Substitutions in a minibinder against a RelE/ParE toxin

A tryptophan on a strand, next to a stretch of helical surface, is the landmark of this site on a type II toxin-antitoxin system RelE/ParE family toxin from bacteria. The binder is a helical miniprotein of 73 residues. All structures and binding effects here come from computer predictions, with no laboratory measurement behind them.

Target sequence: MKLTRPVSWIKAARKDFETFPLDVQSDILSALTMVADGVTPGVAKPLKGLDGGVFELALRHRGDAFRAVYALKIDSDIWVLHAFQKKSKHGIKTPLSEINLIRERLRRLQEALR

Starting binder: DKEFKRKTKEYTKISKDVVKELKKNGGPQRAINFFEFLYIVFKVLSKLPANKKTIKFAKMAEKILKKLLKALQ

Modelled complex:
């Protein structure tokens, strides 16, 4: 029987995720199911500015851009670290403020799991 | 009725098998985390447009998972 990795959520990330349109929530969950089975979704890209193993799901809904960030290498779970709506008009990069938040959550989580 | 009972039995068996495998590899907390994800999935599915049977199933699964998670805390 194949082992599927559990998906775990930082509480604040789940709270932000729950504010997204339901179609976006459904798409994110479908992508996370693929990640849990060891498959990289087409909407997933490595997140630059962080150590390896952190990815960003990029989704659009009616012209709005949404992001969900997950980590593969913290423990045996998939960890959803952050979820946000991207307000940048034309940049493809995740704003530094979001990267700093993800980095802080990653540090806290790694310390808590030690 | 007979189909509903068969599906309920099937899901109970699958849930037990999943818990056994996760306990082997990650302990009770990992089983809880797996069921939490499923709970989130069925919660979202129960709100999406679908036929009545699909929505009823998603709501039933959501309720069962919520009770299971409370019992495991």
């Amino acid at each position: 029987m194949k082992l599927t990795r559990p998906v775990s959520w930082i509480k604040a990330a789940r709270k932000d995720f729950e504010t997204f349109p339901l179609d976006v929530q459904s798409d994110i969950l479908s992508a996370l199911t693929m990640v849990a089975d060891g498959v990289t979704p087409g909407v997933a890209k490595p997140l630059k500015g962080l150590d390896g193993g952190v990815f960003e799901l990029a989704l659009r809904h009616r012209g709005d851009a949404f992001r969900a960030v997950y980590a593969l290498k913290i423990d045996s779970d998939i960890w959803v670290l952050h979820a946000f709506q991207k307000k940048s008009k034309h940049g493809i990069k995740t704003p530094l403020s979001e990267i700093n938040l993800i980095r802080e959550r990653l540090r806290r989580l790694q310390e808590a799991l030690r | 009725d007979k189909e509903f009972k068969r599906k309920t039995k099937e899901y109970t068996k699958i849930s037990k098998d999943v818990v056994k495998e996760l306990k082997k590899n990650g302990g009770p907390q990992r089983a809880i985390n797996f069921f939490e994800f499923l709970y989130i999935v069925f919660k979202v599915l129960s709100k999406l447009p679908a036929n009545k049977k699909t929505i009823k199933f998603a709501k039933m699964a959501e309720k069962i998972l919520k009770k299971l998670l409370k019992a495991l805390q």

Each mutant is made from the baseline, the best design so far, and compared with it. Substitutions always refer to the binder.

1. Does E36R/V44T do anything to binding? In binder helix 2, E36 forms a salt bridge with target R14, and V44 rests against target Q25, S26 and L29. Yes, it is predicted to weaken binding, and the starting design stays. No reliable pose emerges. Arginine may repel R14, and threonine brings a hydroxyl to a partly greasy patch, but either could be responsible.

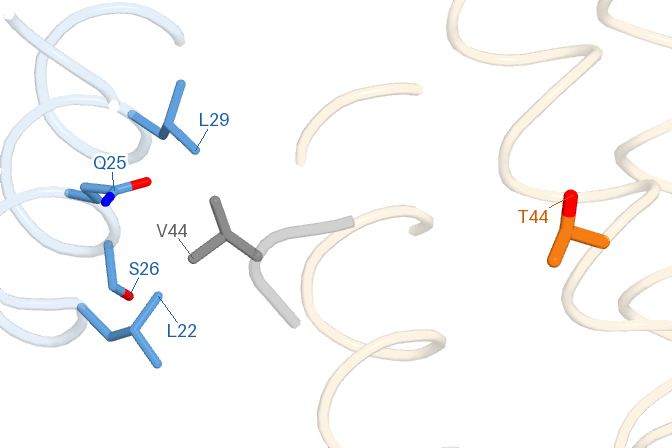
V44T overlaid on the baseline pose near target L22, Q25, S26 and L29, with the old side chain gray, the new one orange and target residues blue. These views use one predicted model apiece and draw its polar contacts as dashes; the discussion ignores those that don't recur across predictions.

2. Does R30M/N33Q raise binding? In helix 2, R30 hydrogen-bonds to target S76 and pairs with D77, while N33 hydrogen-bonds to target S8 and D77. It does in the prediction, and this mutant becomes the baseline. M30 lies against target P6, and Q33 keeps the bond to D77. A nonpolar contact with proline may be worth more than an exposed salt bridge, though the two substitutions are not tested separately.

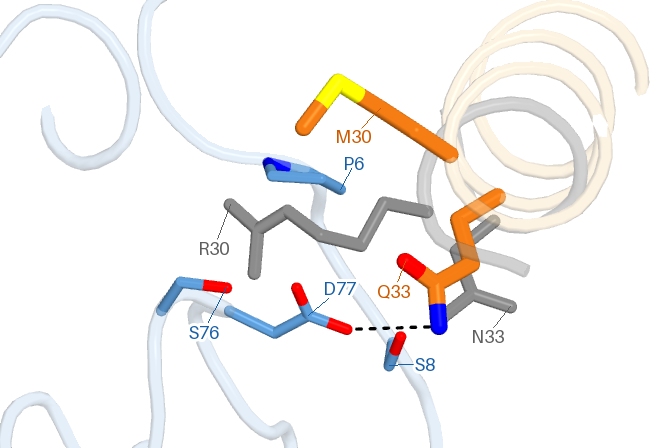
R30M/N33Q with target P6, S8, S76 and D77.

3. Is K7D/I14L a better binder than the baseline? In helix 1, K7 grazes target S26, D27 and S30, and I14 just reaches target T33. No, it is predicted to be much poorer and is dropped. Its placement is uncertain. Aspartate near D27 could be repelled, but such light contacts hardly explain so large a loss.

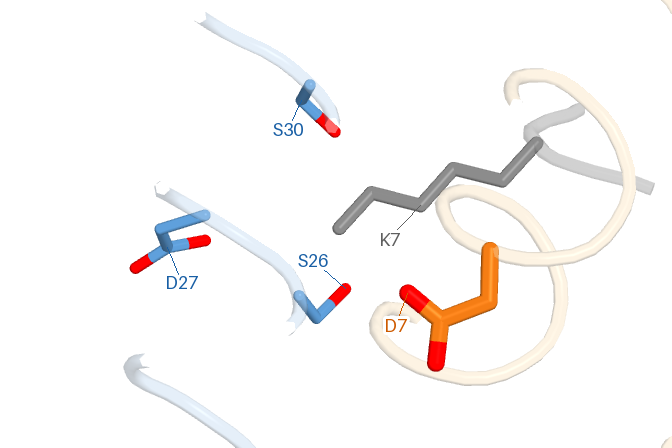
K7D overlaid on the baseline pose beside target S26, D27 and S30.

4. Does Q33A/F34N/E36F help or hurt? Along helix 2, Q33 bonds to target D77, F34 covers target L3, R5 and P6, and E36 pairs with target R14. It hurts badly in the model, which finds no dependable complex, so the baseline stands. Losing the hydrogen bond, aromatic packing and salt bridge together is a plausible cause.

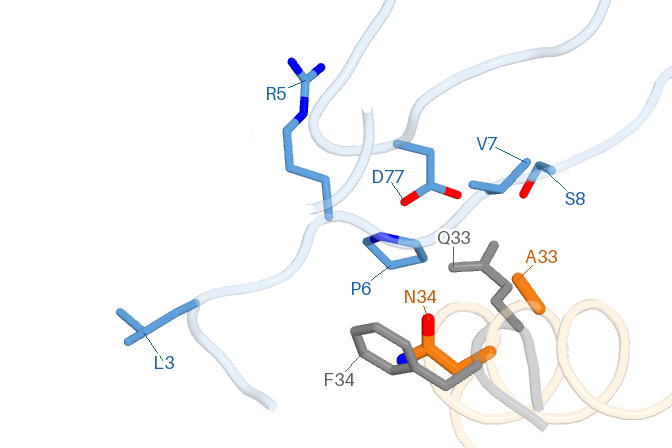
Q33A/F34N with target L3, R5, P6, V7, S8 and D77.

5. Is E36S/V44T worth pursuing for binding? E36 supplies the charge opposite target R14, and V44 contacts target Q25, S26 and L29. No, it is predicted to bind far worse, with no settled pose. Serine cannot repel R14, so repulsion alone does not account for both V44T mutants. The missing acid, the threonine or both may be at fault.

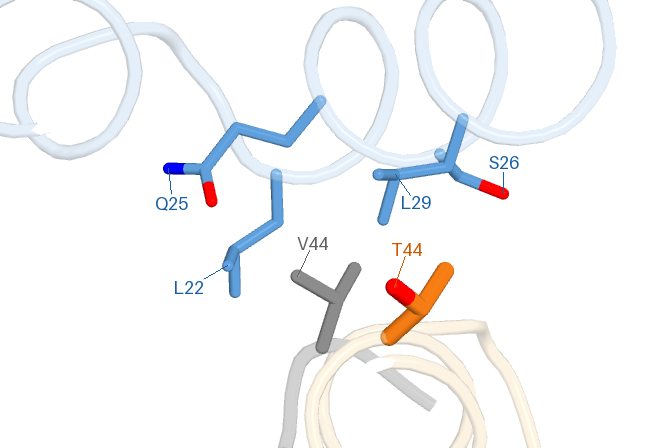
V44T overlaid on the baseline pose among target L22, Q25, S26 and L29.

6. What is the expected effect of E36Y/L48R? E36 pairs with target R14, and L48, in the loop after helix 2, touches target L22. It is expected to diminish binding greatly and is set aside. The model cannot place it with confidence. Tyrosine lacks the negative charge, and arginine is probably a poor partner for leucine.

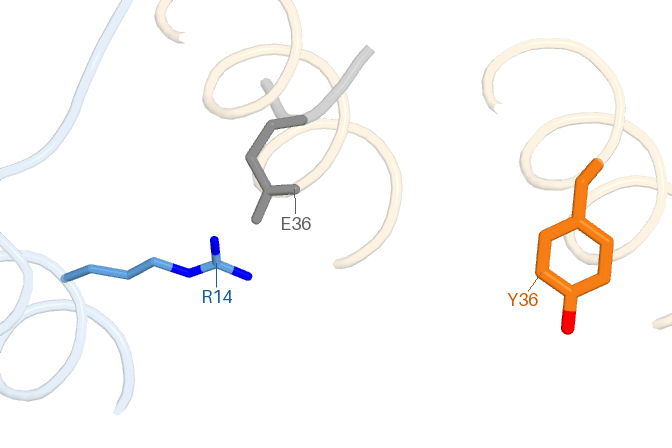
E36Y overlaid on the baseline pose opposite target R14.

7. Does E10M/Y11H affect binding at all? In helix 1, E10 brushes target T33, while Y11 leans on that threonine and hydrogen-bonds to it. Yes, predicted binding falls sharply, and the baseline is kept. No trustworthy pose results. The shorter histidine may fail to reach T33, although methionine's share is unknown.

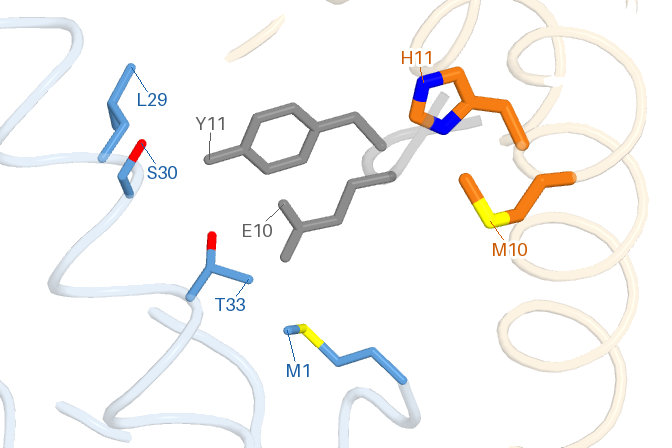
E10M/Y11H overlaid on the baseline pose with target M1, L29, S30 and T33.

8. Does V41I raise binding? V41, in helix 2, sits against target L29. It doesn't; it lowers predicted binding steeply and is discarded. The docking becomes uncertain. Isoleucine is also hydrophobic and only one carbon larger, which suggests there is little spare room here.

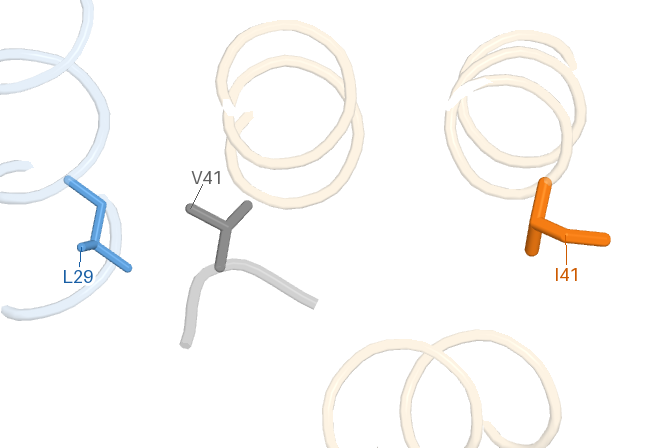
V41I overlaid on the baseline pose against target L29.

9. Does F34R make a better binder than the baseline? The F34 ring lies over target L3, R5 and P6. No, they are predicted to be on par, so phenylalanine stays. R34 still contacts L3 and P6, loses R5 and hydrogen-bonds to the backbone of target T4. Its long stem and polar tip seem to make up for the ring.

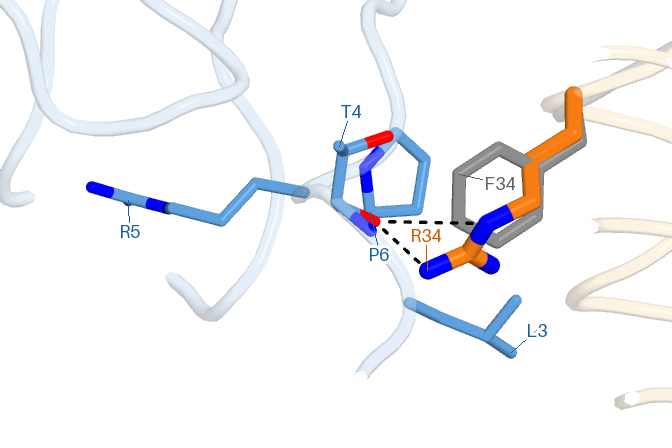
F34R with target L3, T4, R5 and P6.

10. Does V41D help or hurt? The valine makes a nonpolar contact with target L29. It is predicted to hurt severely, leaving no credible pose, and is not kept. Burying a charge against leucine is probably costly. Taken with V41I, this suggests that both size and polarity matter here.

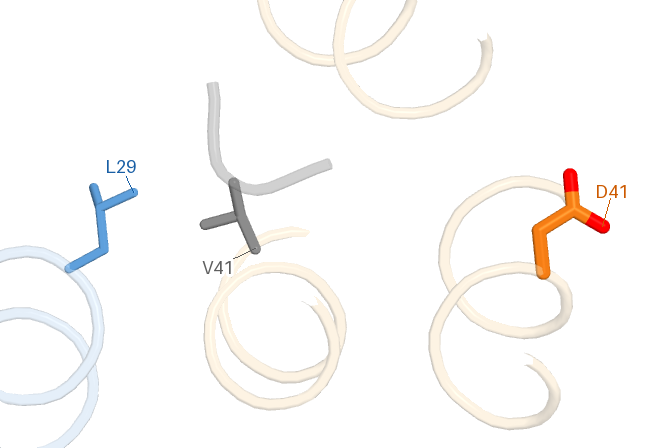
V41D overlaid on the baseline pose against target L29.

11. Is E36D/I64K/L68N worth pursuing for binding? E36 pairs with target R14, while I64 and L68, in helix 3, have no consistent target contact. Yes, it is predicted to bind far better and becomes the baseline. D36 retains the R14 salt bridge, K64 forms one with target D37, and N68 makes no lasting contact.

The pose also shifts. Binder K53 now pairs with target D27, binder F57 meets target L29, and binder L48 reaches target D23, while binder Y11 stops packing against target T33. Bringing helix 3 into the interface may explain the gain, but no single substitution can be credited.

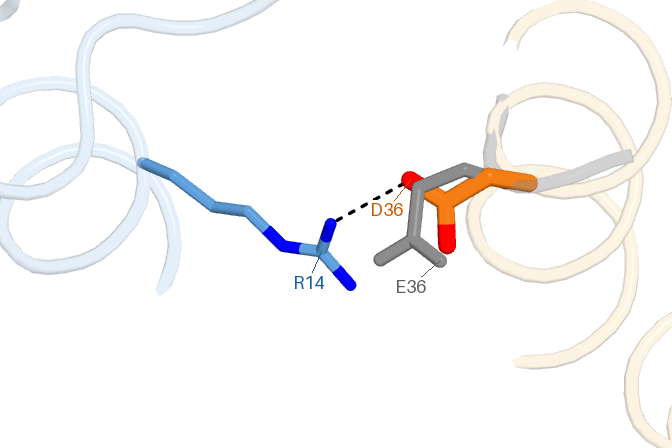
E36D opposite target R14.

12. What should V41Y/K47Y/F57Q do to binding? V41 touches target L29, K47 at the end of helix 2 touches target L22, and F57 lies on target L29 and S30. It is expected to diminish binding greatly, so the baseline holds. No firm pose is found. Tyrosine may crowd position 41 while glutamine removes aromatic cover from L29; the role of K47Y is unclear.

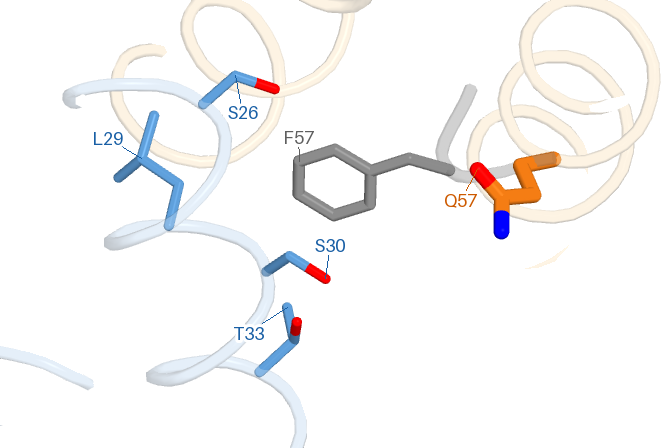
F57Q overlaid on the baseline pose with target S26, L29, S30 and T33.

13. Does F34R do anything to binding on this baseline? In the shifted pose, F34 rests on target T4. Yes, it strengthens predicted binding and is carried forward. R34 hydrogen-bonds to the T4 backbone and contacts target P6. The same substitution was neutral earlier, perhaps because the ring then had more packing to give up.

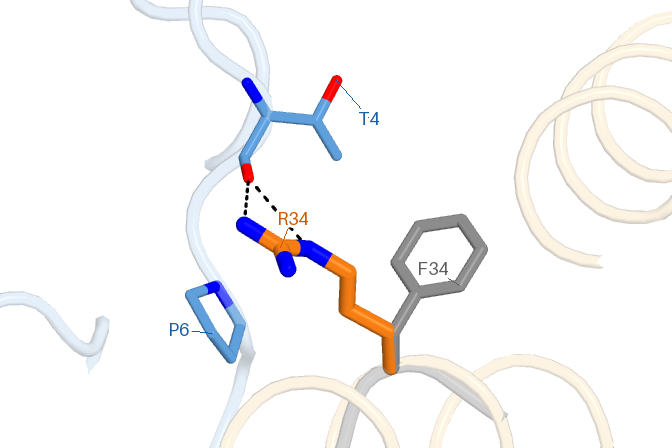
F34R with target T4 and P6.

14. Does F37Y raise binding? F37, in helix 2, nestles among target V7, L29 and L32. It doesn't; predicted binding is flat, and F37 stays. Y37 keeps V7 and L29, loses L32, and hydrogen-bonds to target T33 and the backbone of L29 and T33. These bonds may only repay the cost of burying a hydroxyl.

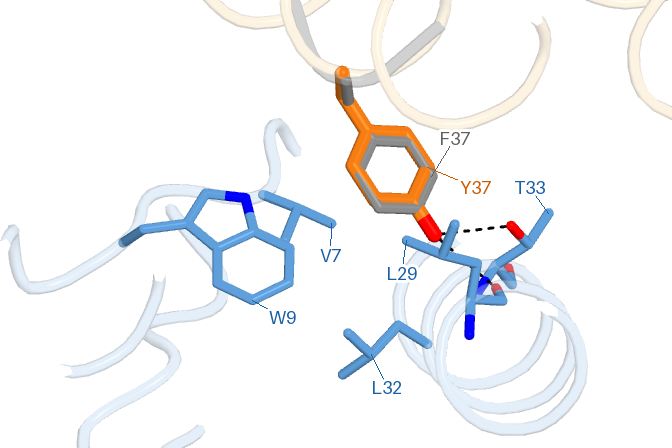
F37Y with target V7, W9, L29, L32 and T33.

15. Is the L45S version a better binder? L45, in helix 2, only skims target S26. No, the two are about level in the prediction, and the baseline is unchanged. S45 has no steady target contact, while binder K64 gains one with target T4. Position 45 appears to contribute little.

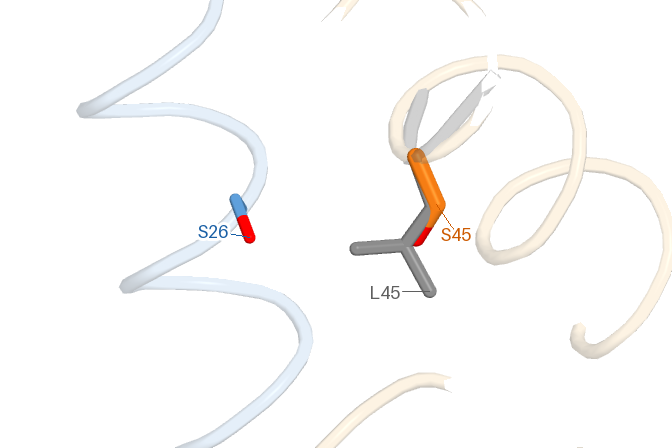
L45S near target S26.

16. Does V41I/L48H/F57D help or hurt? V41 contacts target L29, L48 contacts target L22, and F57 covers target L29 and S30. It hurts greatly in the prediction, gives no convincing pose and is dropped. V41I was damaging alone on an earlier baseline and may suffice, although the other substitutions also remove hydrophobic contacts.

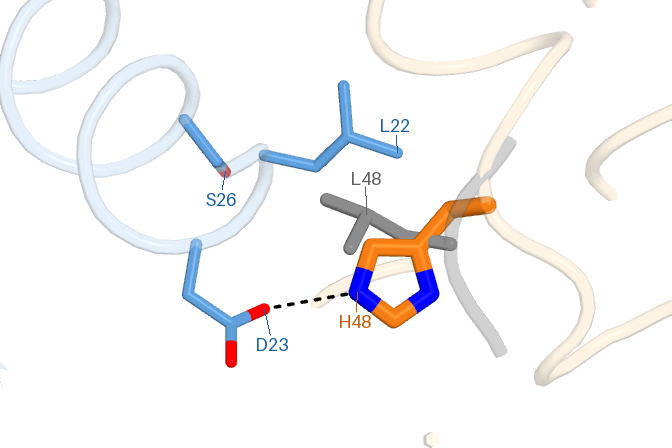
L48H with target L22, D23 and S26.

The best design overall comes from mutant 13 and carries R30M/N33Q/F34R/E36D/I64K/L68N. It has a confidently modelled interface and is predicted to bind far better than the start.

Final binder: DKEFKRKTKEYTKISKDVVKELKKNGGPQMAIQRFDFLYIVFKVLSKLPANKKTIKFAKMAEKKLKKNLKALQ

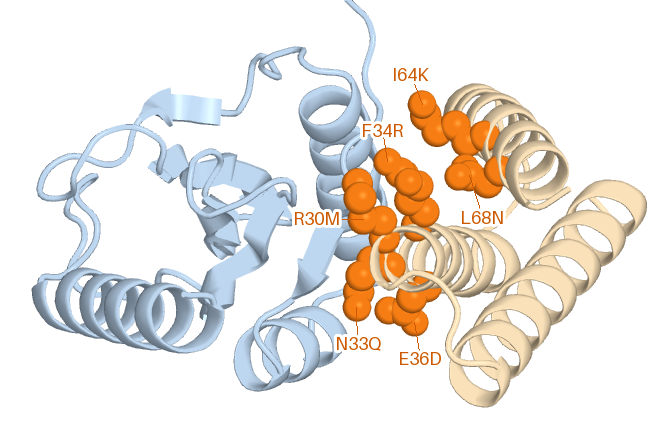
The whole final complex, with the target pale blue, the binder pale orange and side chains that differ from the start as orange spheres.

What does this target want from a binder? The predictions favor a hydrophobic core around target L29, made of binder F37, I40, V41, V44 and F57, with I40 also reaching target W9. Valine suits position 41, and either phenylalanine or tyrosine suits 37. Binder K47 and L48 cover target L22 at one edge. At the other, M30 and R34 meet target P6, and the arginine also bonds to the T4 backbone.

Around the core, the predictions favor complementary charges: an acid at binder 36 for target R14, and lysines at 53 and 64 for target D27 and D37. They argue against a larger or charged residue at 41. Removing the acid at 36 or putting polar residues at 44, 48 or 57 also looks risky, although those substitutions appear only in combination with others.